The site on this target, a Fur family transcriptional regulator from Dyadobacter sp. 50-39, posed a mixed chemical problem. Its helices placed aromatic rings beside acidic side chains, while the neighbouring loops offered polar groups and a methionine. A binder had to cover the greasy patches without leaving the charges stranded. The structures here were all modelled, so treat each effect on binding as a prediction rather than a measurement.

Target sequence: MIQMIPTEISRTPVNAAQSVLVGKLRAYCHANNLRRHPKREMIVETLQSLAQGATADHLWELIYQRGPKISFAGLYYSLNWLIAAGFVEKQGQGKQMTVYRARL

Starting nanobody (VHH): QVQLQESGGGLVQAGGSLRLSCAASGTDISSYTMGWYRQAPGKQREWVAGIFRSGRPMYADFVKGRFTISRDNAKNTVFLQMNSLKPEDTAVYYCNRIGSLYDGNAWPWGKGTQVTVSS

Computed backbone of the complex, before any changes:
């Protein structure tokens, strides 16, 4: 059971599909002897709820509103990690507005 | 080609106020999170304030109620109202999109605007 205390306990729980993908991320971290990263879980949860994905600017604002502050650098590094781990994909050409989506 | 032009700096006494402007051209800033940065001589450039696409602001801890960031997307401009200025605020101030250093869409820096706060 995940405890979201102190201020985050009031956050909306993930729906079943969001919970499954967060569960897969946790299982991946456990299997690879990696510590859990709650911010990465929040990123995946948020992206899964966005059928059309989000730009980094849009996603950063959504995360910023929901919980512990994350710098843009932290968000960017987390997205790259999640892409490398297979949980997030990006769409768009380099210097255009890149859209990130949860990878099911 | 993106160009950023900062203005509004100057010399003021401690406790004074200045309003900085950042006019952008060659791009539409409405889709981006914009920020103000500053660089004192011999120091690294540091983030001061940011403003999301929605207009929601963010501030570095040292700002704490003294500065107000705003944007006017129709004028393609970002502002920084600086009140209760201290000598340690002396720096060249720059604007840019936040994240310019971390993705493949880096914008050039402008010349900045000098803010000098006398004790």
């Amino acid at each position: 059971m995940i405890q979201m205390i102190p201020t985050e306990i009031s956050r909306t729980p993930v729906n079943a599909a969001q919970s499954v993908l967060v569960g897969k991320l946790r299982a991946y971290c456990h299997a690879n002897n990696l510590r859990r990263h709650p911010k990465r879980e929040m990123i995946v949860e948020t992206l899964q709820s966005l059928a059309q994905g989000a730009t980094a600017d849009h996603l950063w604002e959504l995360i910023y509103q929901r919980g512990p502050k994350i710098s843009f650098a932290g968000l960017y590094y987390s997205l790259n990690w999640l892409i490398a781990a297979g949980f997030v994909e990006k769409q768009g050409q380099g210097k255009q507005m890149t859209v990130y989506r949860a990878r099911l | 080609q993106v160009q950023l032009q900062e203005s509004g700096g100057g010399l003021v006494q401690a406790g004074g106020s200045l309003r900085l402007s950042c006019a952008a051209s060659g791009t539409d800033i409405s889709s981006y999170t914009m920020g103000w940065y500053r660089q004192a001589p011999g120091k690294q450039r540091e983030w001061v304030a940011g403003i999301f696409r929605s207009g929601r602001p963010m501030y570095a801890d040292f700002v704490k109620g003294r500065f107000t960031i705003s944007r006017d997307n129709a004028k393609n401009t970002v502002f920084l109202q600086m009140n209760s200025l201290k000598p340690e605020d002396t720096a060249v101030y720059y604007c840019n999109r936040i994240g310019s250093l971390y993705d493949g869409n880096a914008w050039p820096w402008g010349k900045g605007t000098q803010v000098t706060v006398s004790s």

Numbering runs sequentially along each chain, without an antibody scheme. A script chose the edits and applied them to the template, meaning the best design so far, which was initially the starting nanobody.

## Variant 1: F52→I + R53→G

In the binder's CDR2, F52 lay against the target's W60, E61 and Y64, while R53 only grazed target T55, D57, H58 and E61. The pair of edits left predicted affinity about as it was, and the template stayed.

The binder settled differently, with I52 against target W60 and F72 and G53 just brushing D57. Binder T33 and W47 also reached target F72, but binder S54 lost its hydrogen bond to target E61, among other changes. Gains and losses probably cancelled.

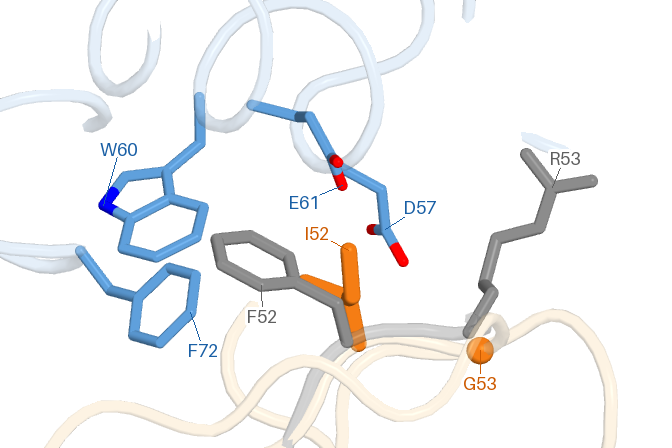
F52→I + R53→G near target D57, W60, E61 and F72, with the old binder laid onto the new pose, old side chains in gray, new ones in orange and target residues in blue. Here and below, any dashes link polar atoms that lie close in one sampled model; some don't hold up in repeat predictions, and the text doesn't count them.

## Variant 2: T33→D + F52→V

The binder's T33, in CDR1, hydrogen-bonded to target D57 through both backbone and side chain, and touched W60. Binder F52 covered target W60, E61 and Y64. In this model, the edits appeared to leave the binder far worse at binding.

No reliable pose emerged. An aspartate facing target D57 could have been repelled, and valine offered less surface than phenylalanine, but the two effects could not be separated.

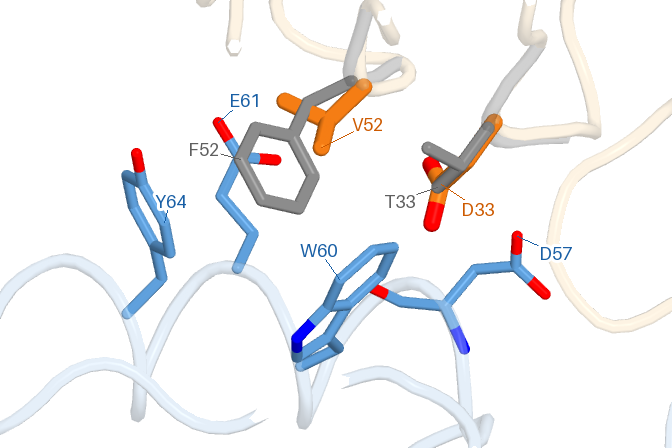
T33→D + F52→V laid onto the earlier design's pose, near target D57, W60, E61 and Y64.

## Variant 3: F52→Y + G104→S

Binder F52 rested on target W60, E61 and Y64, whereas G104 in CDR3 had no lasting target contact. After these edits, the binder was expected to bind much more loosely.

Its placement became uncertain. The added tyrosine hydroxyl may have crowded the interface, or serine may have changed the shape of CDR3.

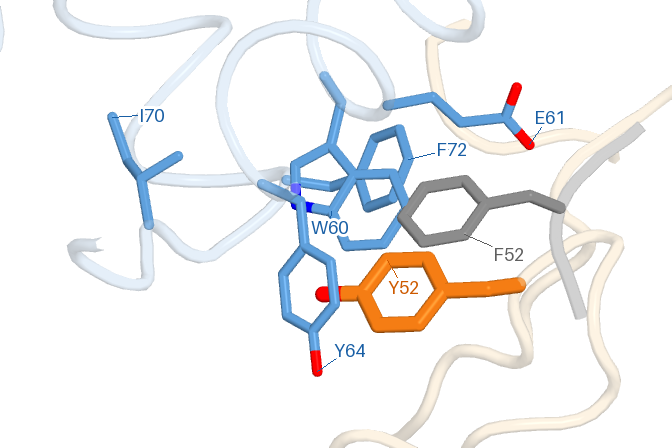
F52→Y beside target W60, E61, Y64, I70 and F72.

## Variant 4: M58→F + I98→L

The binder's M58 (CDR2) touched target W60 and Y64, and its I98 (CDR3) touched target W60 and F72. Against the template, this variant roughly tied on predicted affinity and was not kept.

F58 retained only target Y64, and L98 only target F72. Binder T33 picked up a contact with F72, which perhaps offset the lost coverage of W60.

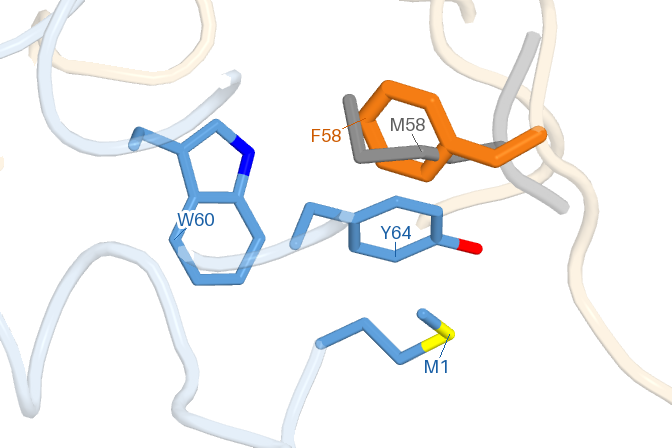
M58→F near target M1, W60 and Y64.

## Variant 5: S54→N

The binder's S54, in CDR2, made a hydrogen bond to target E61. Replacing it with asparagine weakened predicted affinity.

The complex could not be modelled with confidence. Asparagine can also donate hydrogen bonds, so its greater size or different geometry may have been the difficulty.

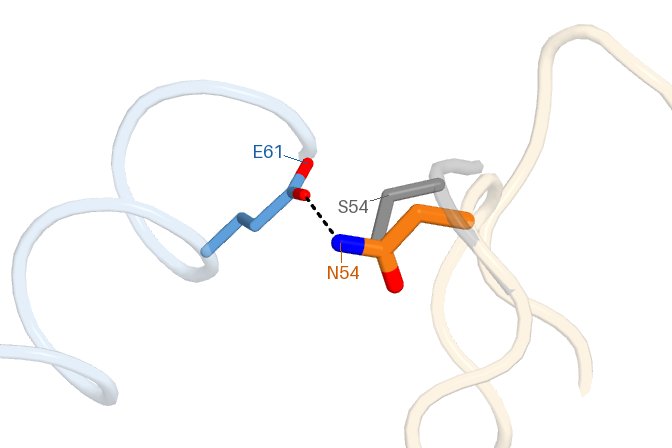
S54→N beside target E61.

## Variant 6: S54→Y + N105→Q

Binder S54 was hydrogen-bonded to target E61, and binder N105 in CDR3 leaned on the target's loop residue K95. In the model, the binder came out worse at binding.

There was no dependable pose to inspect. The result fitted a preference for a small residue at 54, although the longer glutamine could also have contributed.

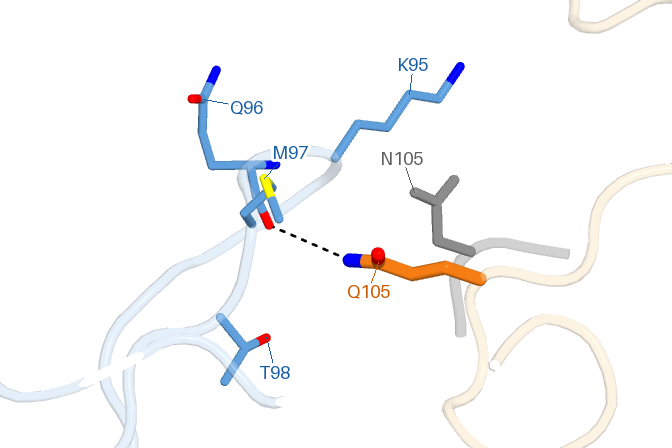
N105→Q near target K95, Q96, M97 and T98.

## Variant 7: T33→V

This edit swapped a methyl for the hydroxyl of binder T33, the residue that hydrogen-bonded to target D57 and touched W60. Afterwards, the binder was predicted to bind tighter, and this variant became the template.

V33 kept the backbone hydrogen bond to target D57 and sat against both D57 and W60. The side-chain hydrogen bond was evidently dispensable. A nonpolar group of similar shape probably cost less to bury beside the tryptophan.

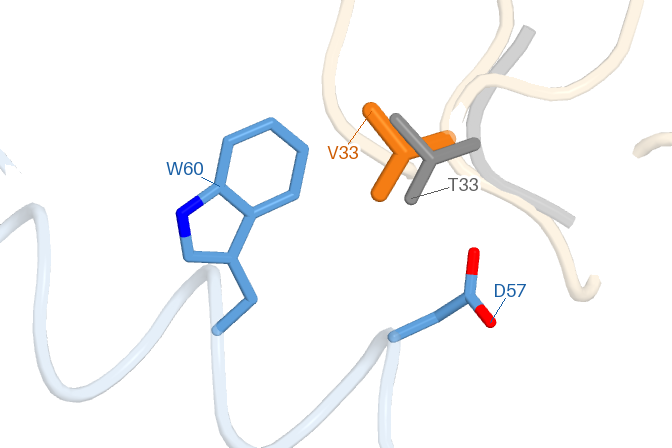
T33→V against target D57 and W60.

## Variant 8: G104→R

The binder's G104 had no consistent contact with the target. Against the template, the arginine variant lost heavily on predicted affinity.

No trustworthy pose remained to explain why. A long, positive side chain may have disturbed CDR3 or been repelled by target lysines such as K95.

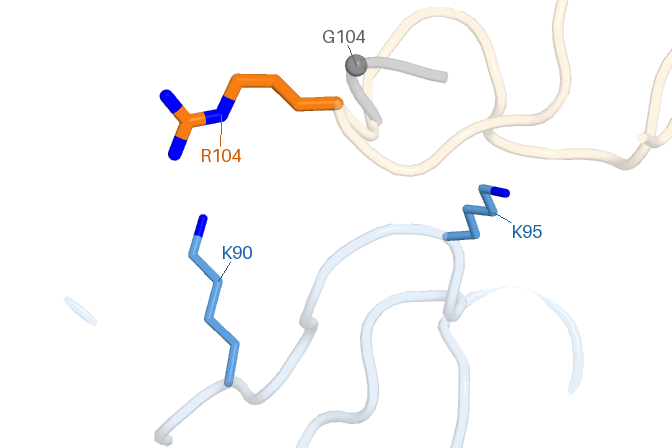
G104→R near target K90 and K95.

## Variant 9: M58→I + G104→P

Binder M58 lay across target W60 and Y64, while binder G104 made no regular contact. Together, these edits greatly improved predicted affinity, and both passed into the template.

I58 touched the same rings, and P104 still had no steady partner, but the binder shifted. Its V33 reached target E61, its framework W47 met target W60, and its R97 hydrogen-bonded to target T55. The side-chain bond from binder S54 to target E61 disappeared, as did the contact of binder D103 with target Y76. Proline may have stiffened CDR3, or isoleucine may have fitted the rings better, but neither edit was tested alone.

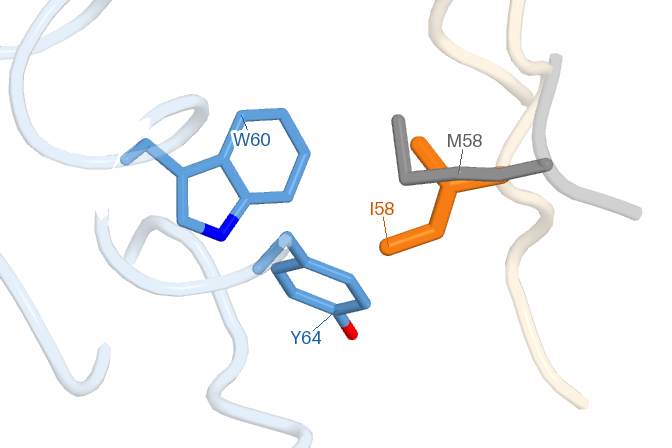
M58→I against target W60 and Y64.

## Variant 10: G99→D

The binder's G99, in CDR3, only skimmed target F72 and M97. In this model, aspartate appeared to make the binder far worse at binding.

D99 touched target F72 but put its negative charge close to target D57. The pose moved, separating binder R97 from target T55 and its snug contact with D57, and binder W47 from target W60. Repulsion between the aspartates was the likely cause.

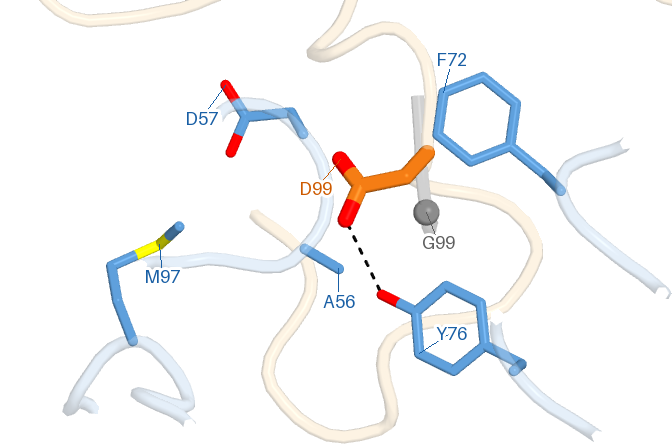
G99→D among target A56, D57, F72, Y76 and M97.

## Variant 11: R97→H

Binder R97, in CDR3, formed a salt bridge with target D57, hydrogen-bonded to T55 and lay against D57 and M97. After the edit, the binder was expected to bind far more loosely.

H97 kept only target M97. Other contacts rearranged, with binder N105 gaining a hydrogen bond to target T98 and binder W47 leaving target W60. Histidine, shorter and mostly neutral, probably lacked both the reach and the charge to pair with D57.

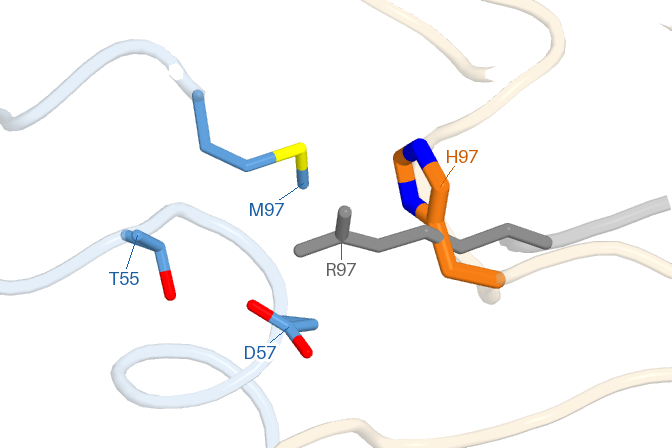
R97→H near target T55, D57 and M97.

## Variant 12: Y102→K

The binder's Y102, in CDR3, nestled against target F72, A73 and Y76, and its backbone hydrogen-bonded to Y76. The lysine variant lost to the template on predicted affinity.

K102 touched only target Y76 and no longer made that hydrogen bond. A thin, charged chain seemed a poor substitute for a broad ring on this largely nonpolar patch.

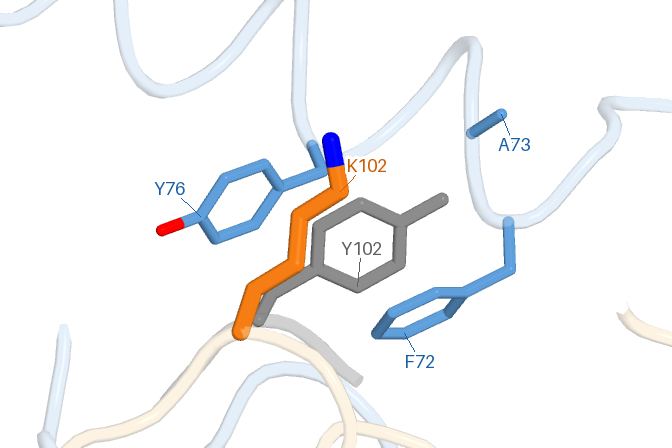
Y102→K beside target F72, A73 and Y76.

## Variant 13: R56→N + I58→F

In CDR2, binder R56 rested on target Y64, and binder I58 on target W60 and Y64. The combination sharply weakened predicted affinity.

The binder had no convincing placement. Phenylalanine at 58 had been tolerated in variant 4, with a different template and accompanying edit. It may have been too bulky here, or the shorter asparagine may have lost Y64.

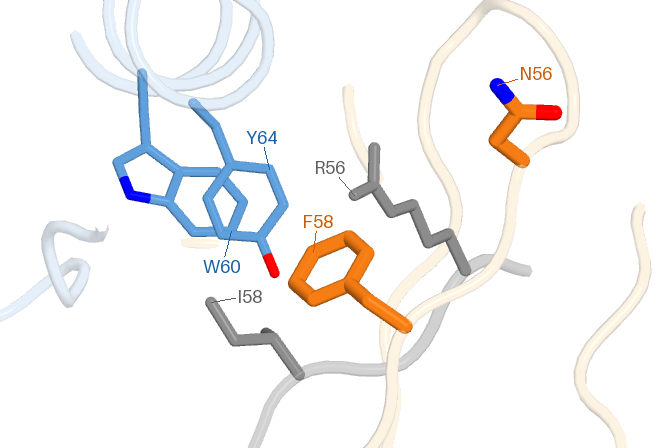
R56→N + I58→F near target W60 and Y64.

## Variant 14: I58→T

Binder I58 made nonpolar contact with target W60 and Y64. In the model, threonine left the binder better at binding, and the edit was carried into the template.

T58 still touched both rings and added a hydrogen bond to target Y64. Like isoleucine, threonine branches at the beta carbon, so it probably preserved the fit while supplying a well-placed hydroxyl.

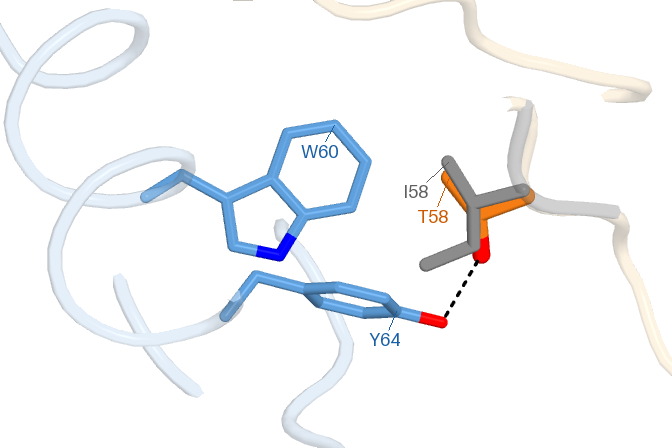
I58→T against target W60 and Y64.

## Variant 15: T58→N

Binder T58 touched target W60 and Y64 and hydrogen-bonded to the latter. With asparagine there, the binder was predicted to bind more loosely.

N58 kept both rings but missed the hydrogen bond, and binder N105 lost its bond to the backbone of target G94. Polarity alone seemed insufficient without the right geometry.

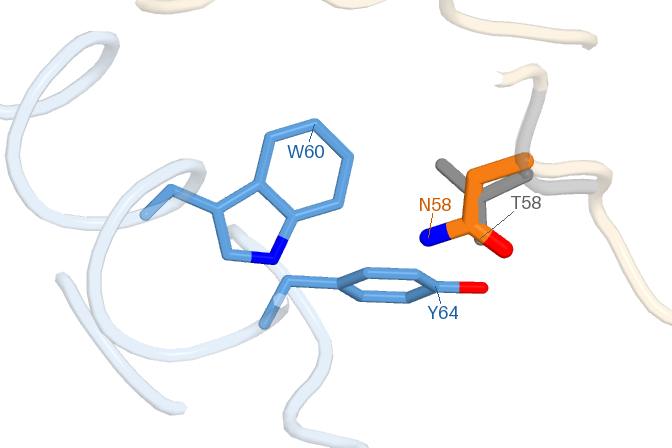
T58→N beside target W60 and Y64.

## Variant 16: T58→D

This edit put a negative charge where binder T58 had met target W60 and hydrogen-bonded to Y64. Against the template, the variant lost by a wide margin on predicted affinity.

D58 formed a salt bridge with target K69 and still touched Y64, but gave up W60 and the hydrogen bond. Binder S54 also lost a backbone hydrogen bond to target E61. The new ion pair apparently could not repay those losses.

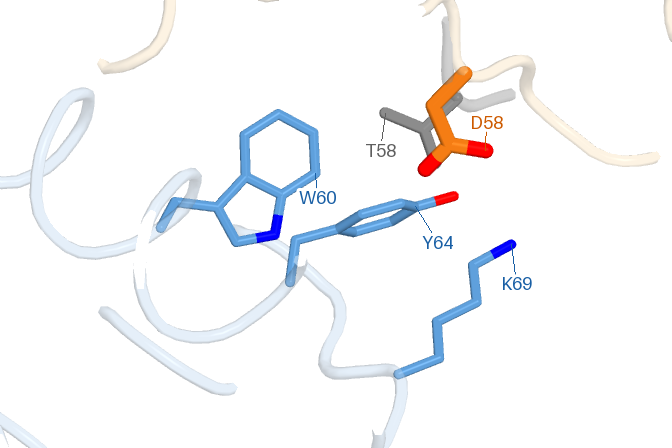
T58→D near target W60, Y64 and K69.

## Variant 17: R53→N + R97→K

By now, binder R53 lay against target H58 and E61, holding E61 by a salt bridge and a backbone hydrogen bond. Binder R97 paired with target D57, hydrogen-bonded to T55 and touched M97. The edits greatly weakened predicted affinity.

No credible pose was found. Asparagine removed the charge facing target E61, while lysine kept a charge but lacked arginine's broad hydrogen-bonding head. Either could have been responsible.

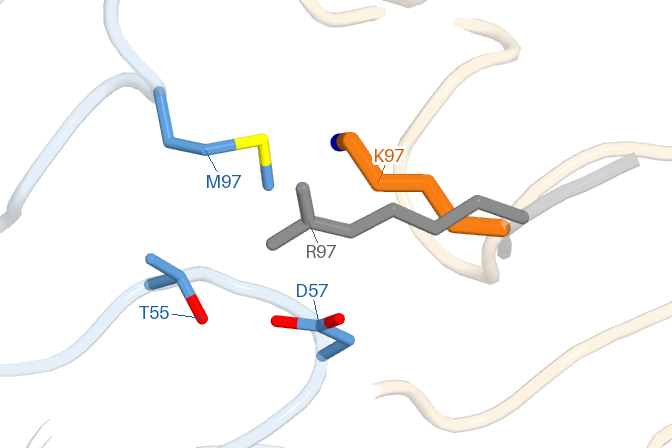
R97→K near target T55, D57 and M97.

## Variant 18: D103→L

The binder's D103, in CDR3, touched target M97 and hydrogen-bonded to both the backbone and side chain of target T98. In this model, leucine appeared to leave the binder much worse at binding.

L103 lay against target Y76 instead, and binder Y102 gained a backbone hydrogen bond to that tyrosine. However, binder R97 lost its bond to target T55 and its close fit against D57, and binder N105 left target K95. The aspartate had probably anchored CDR3 to the target's loop.

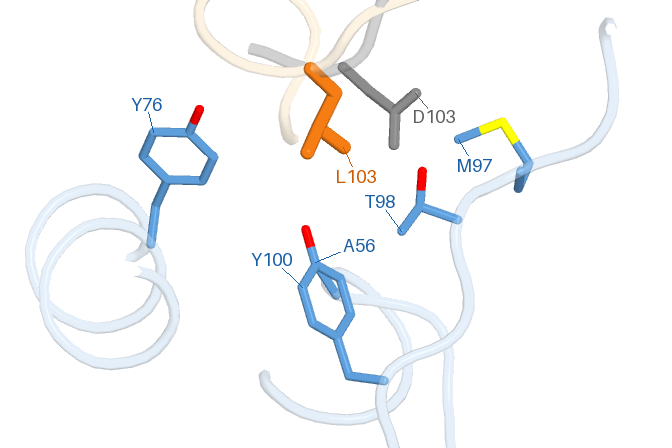
D103→L among target A56, Y76, M97, T98 and Y100.

## Variant 19: T58→R

Binder T58 sat against target W60 and Y64, with a hydrogen bond to Y64. After the change to arginine, the binder was expected to bind more loosely.

R58 reached both rings without making that bond, although binder Y102 gained a backbone bond to target Y76. As with asparagine, touching the rings seemed not to make up for the missing hydroxyl.

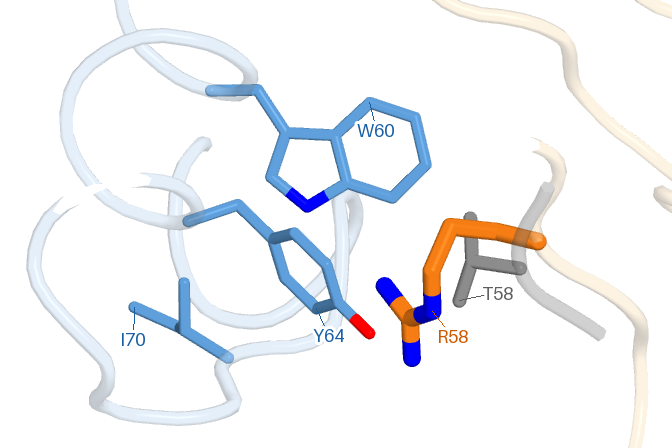
T58→R near target W60, Y64 and I70.

## What the target wants from a binder

The best design overall was variant 14, which differed from the start by T33→V + M58→T + G104→P. Its interface was modelled with confidence, and its predicted affinity was far better than the starting nanobody's.

Final sequence: QVQLQESGGGLVQAGGSLRLSCAASGTDISSYVMGWYRQAPGKQREWVAGIFRSGRPTYADFVKGRFTISRDNAKNTVFLQMNSLKPEDTAVYYCNRIGSLYDPNAWPWGKGTQVTVSS

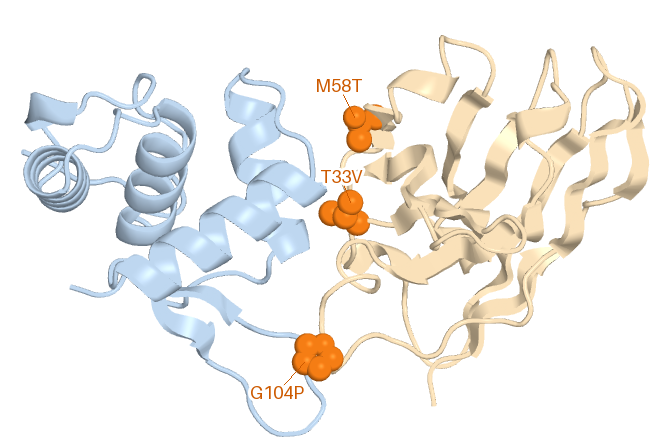
The whole final complex, with the target in pale blue, the binder in pale orange and the side chains that differ from the start as orange spheres.

The predictions favored covering the target's aromatic residues with closely fitting side chains. Binder V33, W47, F52, T58 and I98 surrounded target W60, while binder Y102 covered target F72, A73 and Y76. Position 33 did best with a compact nonpolar residue, position 58 with threonine's branched shape and hydrogen bond to target Y64, and position 102 with its ring rather than lysine.

They also favored specific partners for the polar groups. Binder R97 paired with target D57 and T55, and binder R53 with target E61, though R53 was never tested alone. Binder D103 and N105 held the target loop from G94 to T98 through hydrogen bonds. Small residues suited binder positions 54 and 99, and proline at 104 belonged to the largest gain, although it shared that result with another edit.

The changes the predictions argued against were negative charge near target D57, a charged residue at binder position 58, arginine at 104, and the loss of binder R97 or D103. A new salt bridge or nonpolar contact did not help when it came at the cost of those holding CDR2 and CDR3 in place.